# Shaping a minibinder for a bacterial transposase

The target is a bacterial transposase of the IS5/IS1182 family, and the sequence shown may be one domain of it.

Target sequence: MKTNPLVTIKKRQKLFRSLTGITIEKFNELLKQVTPLYEAAEAKRLFKSKKIRKQGGGRQKDLDLPNQLLMLLMYYRIYVSQEFLGLIFGLHNCNVSRQITYLQPQLAKIFRRPAQRVKLSEEELTEEQLLNIFILDATEQQIRRSKKQQKKFYSGKKKKHTIKNQLTIAPNGRILTVSRSVPGSKHYKKLYDESHLTYARNTKPISDLGYFRAEGITVPNKKPKGKELTLEQKQFNRELSKQRIKIEHTIGRMKVFQILSQRYRNDLANHSLVFKNIAGLHNLMYA

Starting minibinder, 63 residues: HRRRLRREAIRLFRRARYRGEPSSAPPLFAVLRRFSDDDFDRAVADMDGNDRALLSLFYAFAR

Computed backbone of the complex, before any changes:
Amino acid sequence: MKTNPLVTIKKRQKLFRSLTGITIEKFNELLKQVTPLYEAAEAKRLFKSKKIRKQGGGRQKDLDLPNQLLMLLMYYRIYVSQEFLGLIFGLHNCNVSRQITYLQPQLAKIFRRPAQRVKLSEEELTEEQLLNIFILDATEQQIRRSKKQQKKFYSGKKKKHTIKNQLTIAPNGRILTVSRSVPGSKHYKKLYDESHLTYARNTKPISDLGYFRAEGITVPNKKPKGKELTLEQKQFNRELSKQRIKIEHTIGRMKVFQILSQRYRNDLANHSLVFKNIAGLHNLMYA
Amino acid sequence: HRRRLRREAIRLFRRARYRGEPSSAPPLFAVLRRFSDDDFDRAVADMDGNDRALLSLFYAFAR
């Protein structure tokens, strides 16, 4: 196979988006941003290589950077085996793994560090009475069972072994913060408390009842035992649901990237990096 | 004829995707070259979206 995969699929815009999760325009934008970071990393690697002789020789030539980025995005979007990607790109699977592992941190440098302080831009403010709100939720993903620490990762809610992330969004759907990945057994309130999020004055987080009694979070009214909610309480809950649907859609768009929706099969230590990169890809497409 | 061609393409694709067998690629490309664009589009219309996208990539390479 001597065809250049990127040249081939760039001619087919719908296919490109199906395979990568982003448009050709956004791919080109991302490539411009990652190029200097990749070149800096290459300069460091080559300098260290001159100090330490490599054992062996004749490793496969790396893909050019545009095809390395394509391969990484396809891995995130489709989450096929690295052996299958190797078939597509003409690489042995160890060289697929090496290039993906190398590029992921460079991609992460483009996306802002997760902020603990939530600020809403003028474009993110609503024109409605819920001005200066942001929406907070958590999402879980099934993982490959570990023989060690199985209780730590067991989620009673999902009845599966999971890894969990918290995120916040602006009302327009832009992801503002993402947490590190934590074991699925960690309670939502504890994850929220550990995140130490701060907010601009008059900014209020909203979330679901899973955050009941979390300090400073607006949650739906809980039905008292043996009573109905008042009409005012029901209306409040309806308005909150309208806003919270936005984070469900955001999480759904992130999970179009199959590496976040299938059973996660990679090293758990790298999950936070993957989640951050996909949050960044979401904002690239949405924002 | 079209049903037989479709079944063979899908069989070879599944071997490549699920078993990582590089020897499946030359026969898959040979089968895919026998499709017209319209016949190919019809053949993959009911496939899972991820599989359809990947098989469409192989079809593009076969041309």

The site is mostly helical. It brings together the target's hydrophobic L15, L19, I78, F84, L87 and I88, along with charged residues such as R12 and R77. The binder meets it with helices 1, 2 and 4.

All structures and binding outcomes here are computed predictions, and none has been measured. Each round makes replacements in the working design, the best one so far, and is judged against it.

## Round 1: R19N

Problem: Binder R19, in helix 1, has no consistent contact with the target. Does R19N reduce predicted binding?

Solution: Yes, it does, and R19 stays. The asparagine also makes no lasting contact, while binder L54 loses target L19 and binder S56 loses target L15. The local contacts do not explain these distant losses.

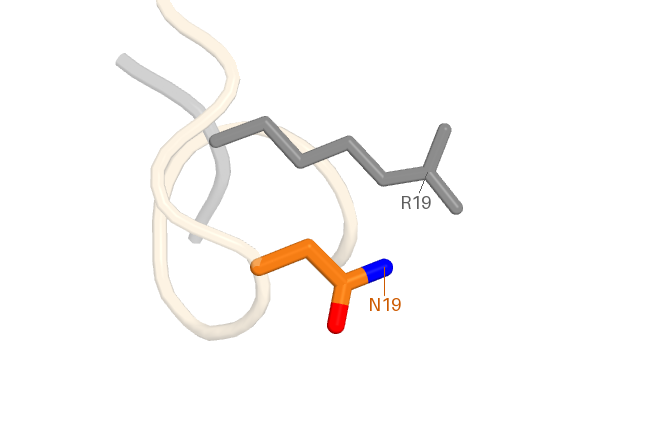
R19N is shown with the old side chain gray and the new one orange; target residues, blue in close-ups, are too distant to appear. In every panel, a dashed line is a polar contact in that particular model; the discussion ignores those that don't recur across predictions.

## Round 2: S56Y

Problem: Binder S56, in helix 4, rests against target L15. Should S56Y be considered a downgrade from the working design?

Solution: Yes, a predicted downgrade, so serine stays. Tyrosine keeps L15 and reaches target R12, but binder N50 loses target I78 and binder L54 loses target L19. Making room for the ring may unsettle the rest of the helix.

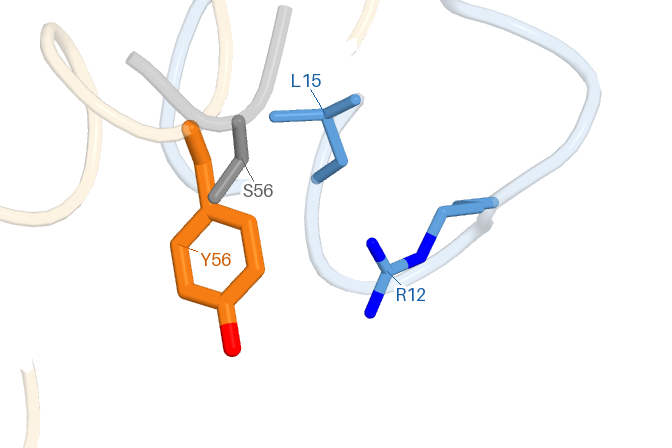
S56Y is shown with target R12 and L15.

## Round 3: R17S, N50S and L57E

Problem: Binder R17, in helix 1, lies against target V80 and F84. In helix 4, N50 hydrogen-bonds to target R77 and touches I78, while L57 meets target I9, L19 and I88. Claim: R17S, N50S and L57E together make a better binder. Agree or disagree?

Solution: Disagree; predicted binding is far worse, and the replacements are dropped. No reliable bound arrangement emerges. Burying glutamate's charge among hydrophobic residues is a plausible cause, though the short serines may also give up useful contacts.

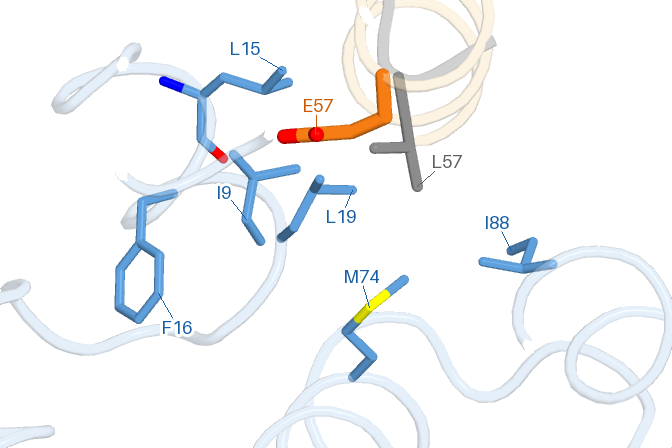
L57E, with the variant laid onto the earlier pose, is shown among target I9, L19 and I88.

## Round 4: A53F, L54M and A60L

Problem: In binder helix 4, A53 touches target L19, L54 sits among target L19, I78 and F84, and A60 meets target R12. Does combining A53F, L54M and A60L reduce predicted binding?

Solution: Yes, sharply, and the working design stands. The variant cannot be placed on the target with confidence. Crowding is possible, but this round cannot single out a replacement.

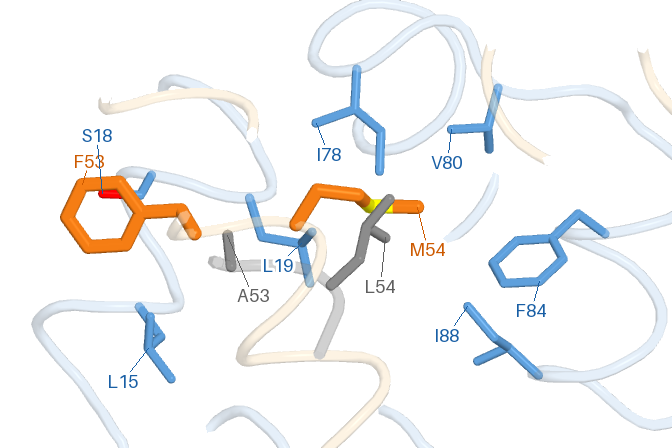
L54M and A53F are shown with target residues including L19, I78 and F84.

## Round 5: P22R

Problem: Binder P22, in helix 2, only grazes target L87. We would like to know whether P22R is a downgrade.

Solution: No, it is a large predicted upgrade, and P22R joins the working design. Arginine forms a salt bridge with target E83, lies against G86 and L87, and hydrogen-bonds to the backbone of L91. A long, flexible side chain probably reaches surface that proline cannot.

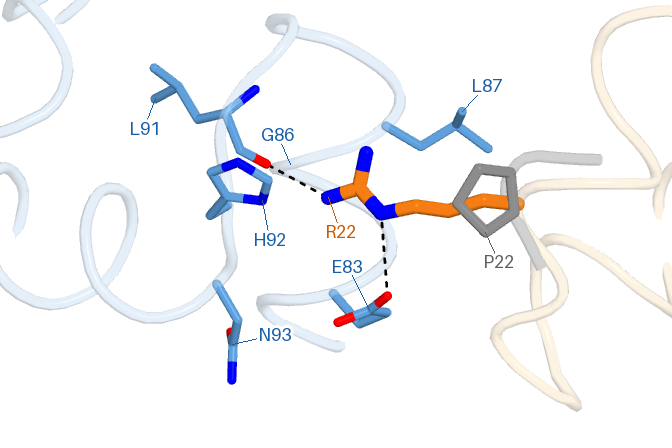
P22R is shown with target residues including E83, G86, L87 and L91.

## Round 6: A25V, A53L and F61H

Problem: Binder A25, in helix 2, touches target L87. In helix 4, A53 touches target L19, and F61 nestles against target T3, P5, T8 and I88. Claim: A25V, A53L and F61H improve binding. Agree or disagree?

Solution: Disagree; the variant is expected to bind far worse and is set aside. Valine contacts target E83, F84 and L87, leucine meets I9, and histidine hydrogen-bonds to the I88 backbone. The binder shifts, gaining helix 1 contacts but losing its hydrogen bonds to target L91 and R77. Enlarging the alanines may force the move, though no replacement is tested alone.

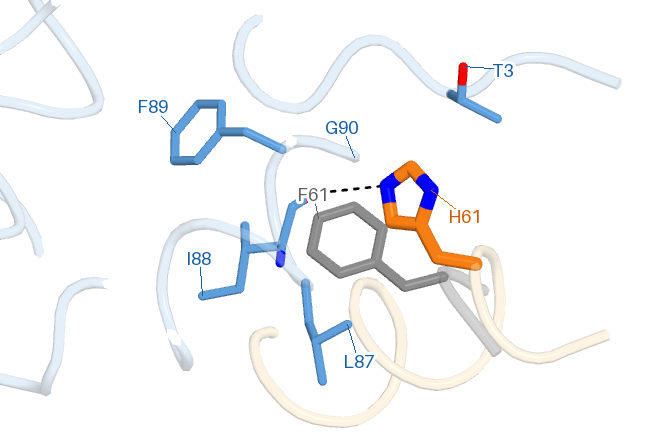
F61H, with the old binder laid onto the new pose, is shown near target T3, L87 and I88.

## Round 7: F29R

Problem: Binder F29, in helix 2, makes no persistent target contact. Does F29R reduce binding?

Solution: No, predicted binding holds about level, and without a gain F29 stays. Arginine merely brushes target T3, suggesting that this position is peripheral.

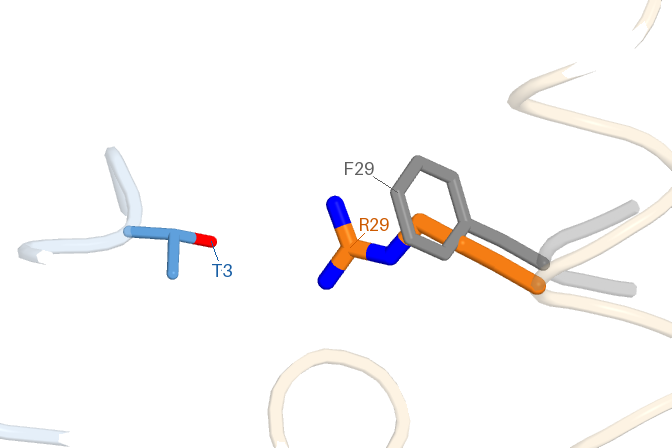
F29R is shown with target T3.

## Round 8: A16F, R22I and F61Q

Problem: Binder A16, in helix 1, skims target F84 and L87. Binder R22 engages target E83, G86, L87 and L91, and binder F61 meets target T3, P5, T8 and I88. Is the combination of A16F, R22I and F61Q a downgrade?

Solution: Yes, a large predicted downgrade, and it is not kept. Phenylalanine presses against target F84 and L87, isoleucine touches only E83, and glutamine hydrogen-bonds to the I88 backbone. Bulk at 16 or lost reach at 22 could be responsible, but the effects cannot be separated.

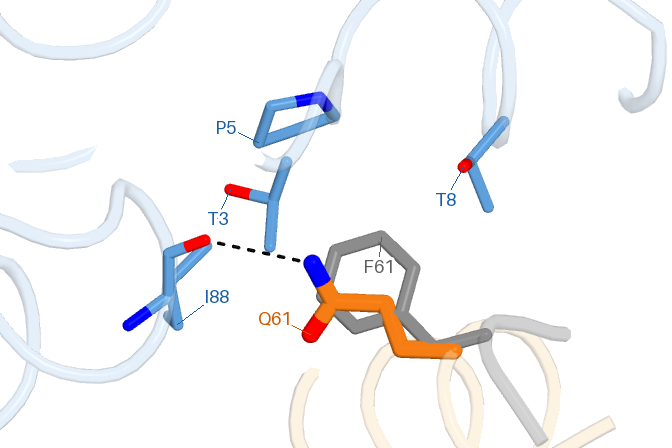
F61Q is shown with target T3, P5, T8 and I88.

## Round 9: A16W

Problem: Binder A16 lies just within reach of target F84 and L87. Claim: A16W makes a better binder than the working design. Agree or disagree?

Solution: Disagree; modelled binding is worse, so alanine stays. Tryptophan contacts F84 and the binder shifts. Helix 4 gains contacts, but binder R17 loses target F84, and binder R22 loses target L87 and L91. The large ring seems to fit only by displacing the binder.

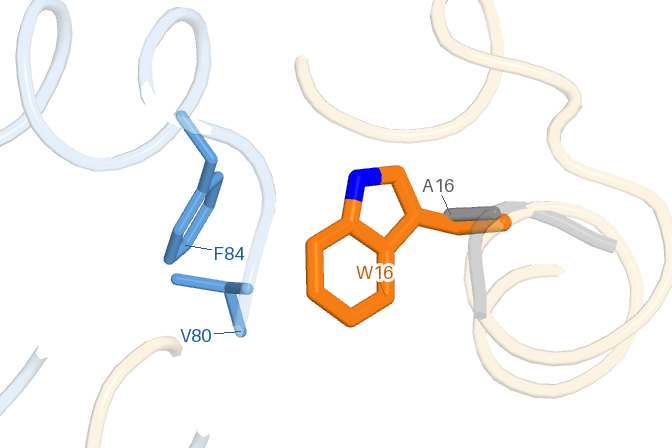
A16W, with the old binder laid onto the new pose, is shown with target V80 and F84.

## Round 10: R22M

Problem: Binder R22 pairs with target E83, touches G86 and L87, and hydrogen-bonds to the L91 backbone. Does R22M reduce binding?

Solution: No, computed binding is about the same, and R22 is retained. Methionine lies along target E83, F84 and L87, while binder A16 settles against F84. The salt bridge thus appears dispensable when a long side chain supplies nonpolar contact instead.

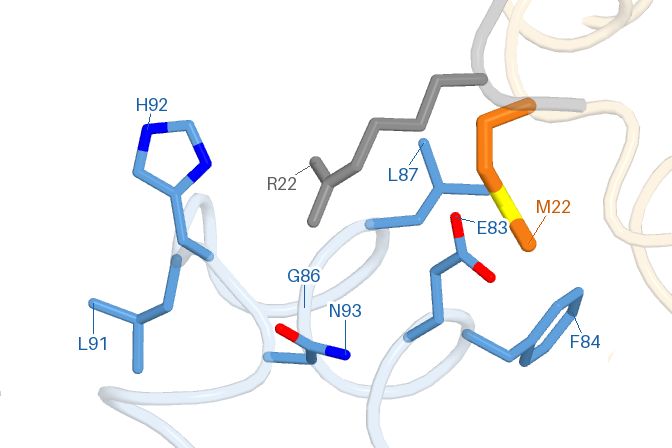
R22M is shown with target residues including E83, F84 and L87.

## Round 11: L54A

Problem: Binder L54 sits in the hydrophobic patch of target L19, I78 and F84. Should L54A count as a downgrade?

Solution: Yes, a severe one in the prediction, and leucine stays. The variant has no dependable placement on the target. Alanine probably leaves a cavity where leucine fills the patch.

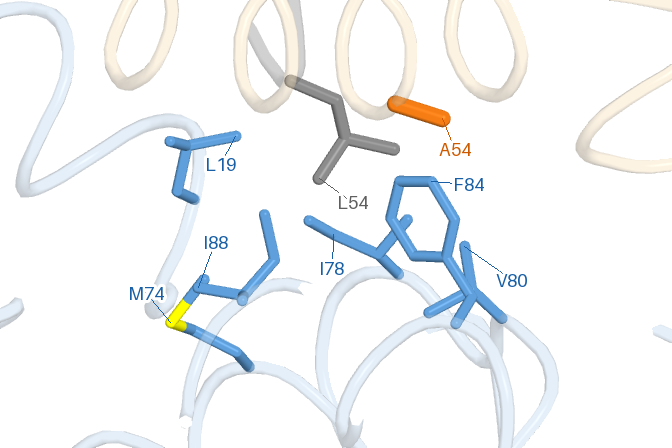
L54A is shown with target residues including L19, I78 and F84.

## Round 12: A16M

Problem: Binder A16 makes only glancing contact with target F84 and L87. Claim: A16M improves binding. Agree or disagree?

Solution: Disagree; it is predicted to bind worse and is dropped. Methionine rests on both residues, but binder R22 loses its hydrogen bond to target L91, and binder F58 loses target L87. As with tryptophan, a large side chain here seems to disturb neighbouring contacts.

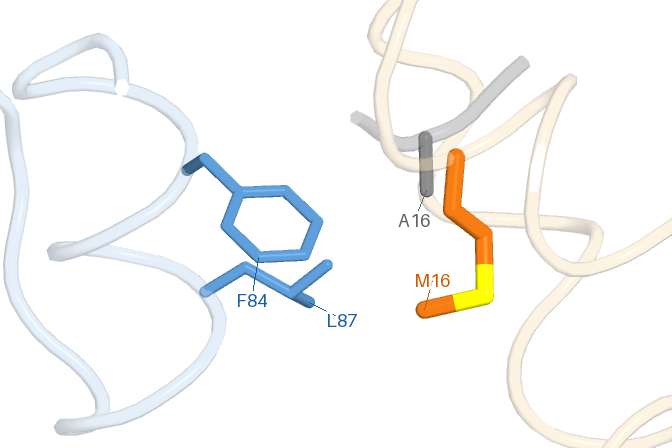
A16M is shown with target F84 and L87.

## Round 13: L54M

Problem: Binder L54 contacts target L19, I78 and F84. Does L54M on its own reduce predicted binding?

Solution: Yes, greatly, so L54 remains. No trustworthy complex is obtained. Since alanine and methionine both fare badly, the patch probably needs leucine's branched shape as well as its hydrophobicity. This replacement could alone account for round 4.

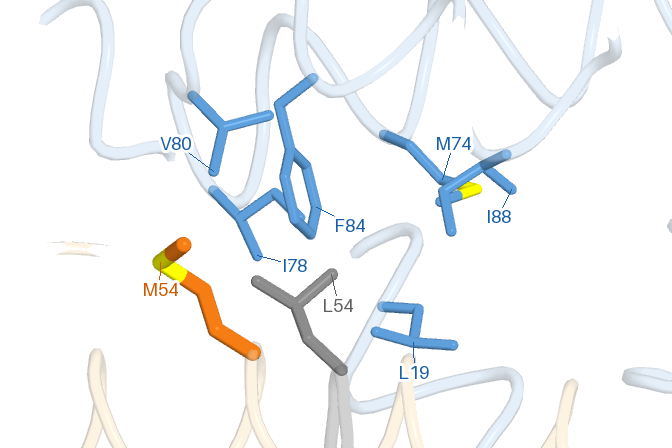
L54M is shown with target residues including L19, I78 and F84.

## Round 14: A16V, A60L and F61Q

Problem: Binder A16 grazes target F84 and L87, binder A60 grazes target T8 and R12, and binder F61 sits against target T3, P5, T8 and I88. Should A16V, A60L and F61Q together be considered a downgrade?

Solution: No, they are a predicted upgrade, and all enter the working design. Valine rests on target F84, leucine lies against T8 and R12, and glutamine hydrogen-bonds to the I88 backbone. Binder R22 swaps its backbone partner from target L91 to E83. Valine and leucine may fill spare room without crowding, but no single replacement can take the credit.

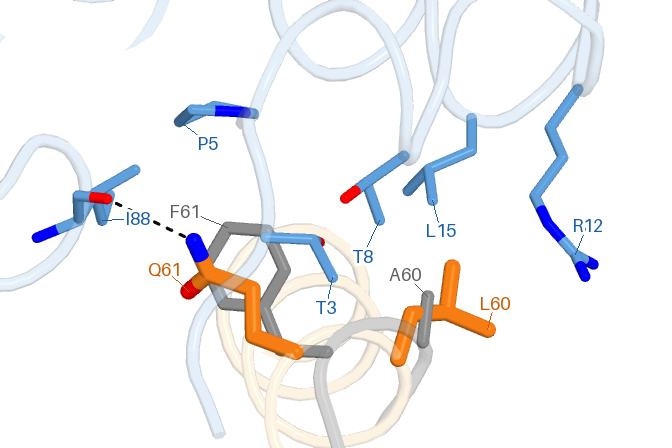
F61Q and A60L are shown with target residues including T8, R12 and I88.

## What this target wants

The best design overall carries A16V, P22R, A60L and F61Q. Its interface is confidently modelled, and it is predicted to bind far better than the starting design.

Final sequence: HRRRLRREAIRLFRRVRYRGERSSAPPLFAVLRRFSDDDFDRAVADMDGNDRALLSLFYLQAR

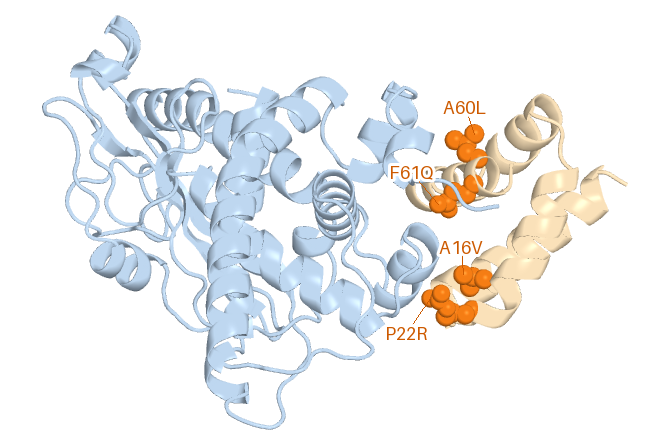
The final complex is shown with the target pale blue, the binder pale orange and the side chains that differ from the start as orange spheres.

The predictions favor a hydrophobic core in which binder L54, L57 and F58 cover target L19, I78, F84 and I88, with leucine preferred at 54. Binder F13, V16 and R17 also gather around target F84, while binder N50 hydrogen-bonds to target R77.

At binder position 22 they favor a long, flexible side chain, arginine or methionine, reaching target E83 and L87. Position 16 suits a small residue. Valine there, leucine at 60 and glutamine at 61 are supported only as a set.

The predictions disfavor tryptophan or methionine at binder position 16, asparagine at 19, alanine or methionine at 54, and tyrosine at 56. Charge at 57 and extra bulk at 53 also look risky, although that evidence comes only from combined replacements.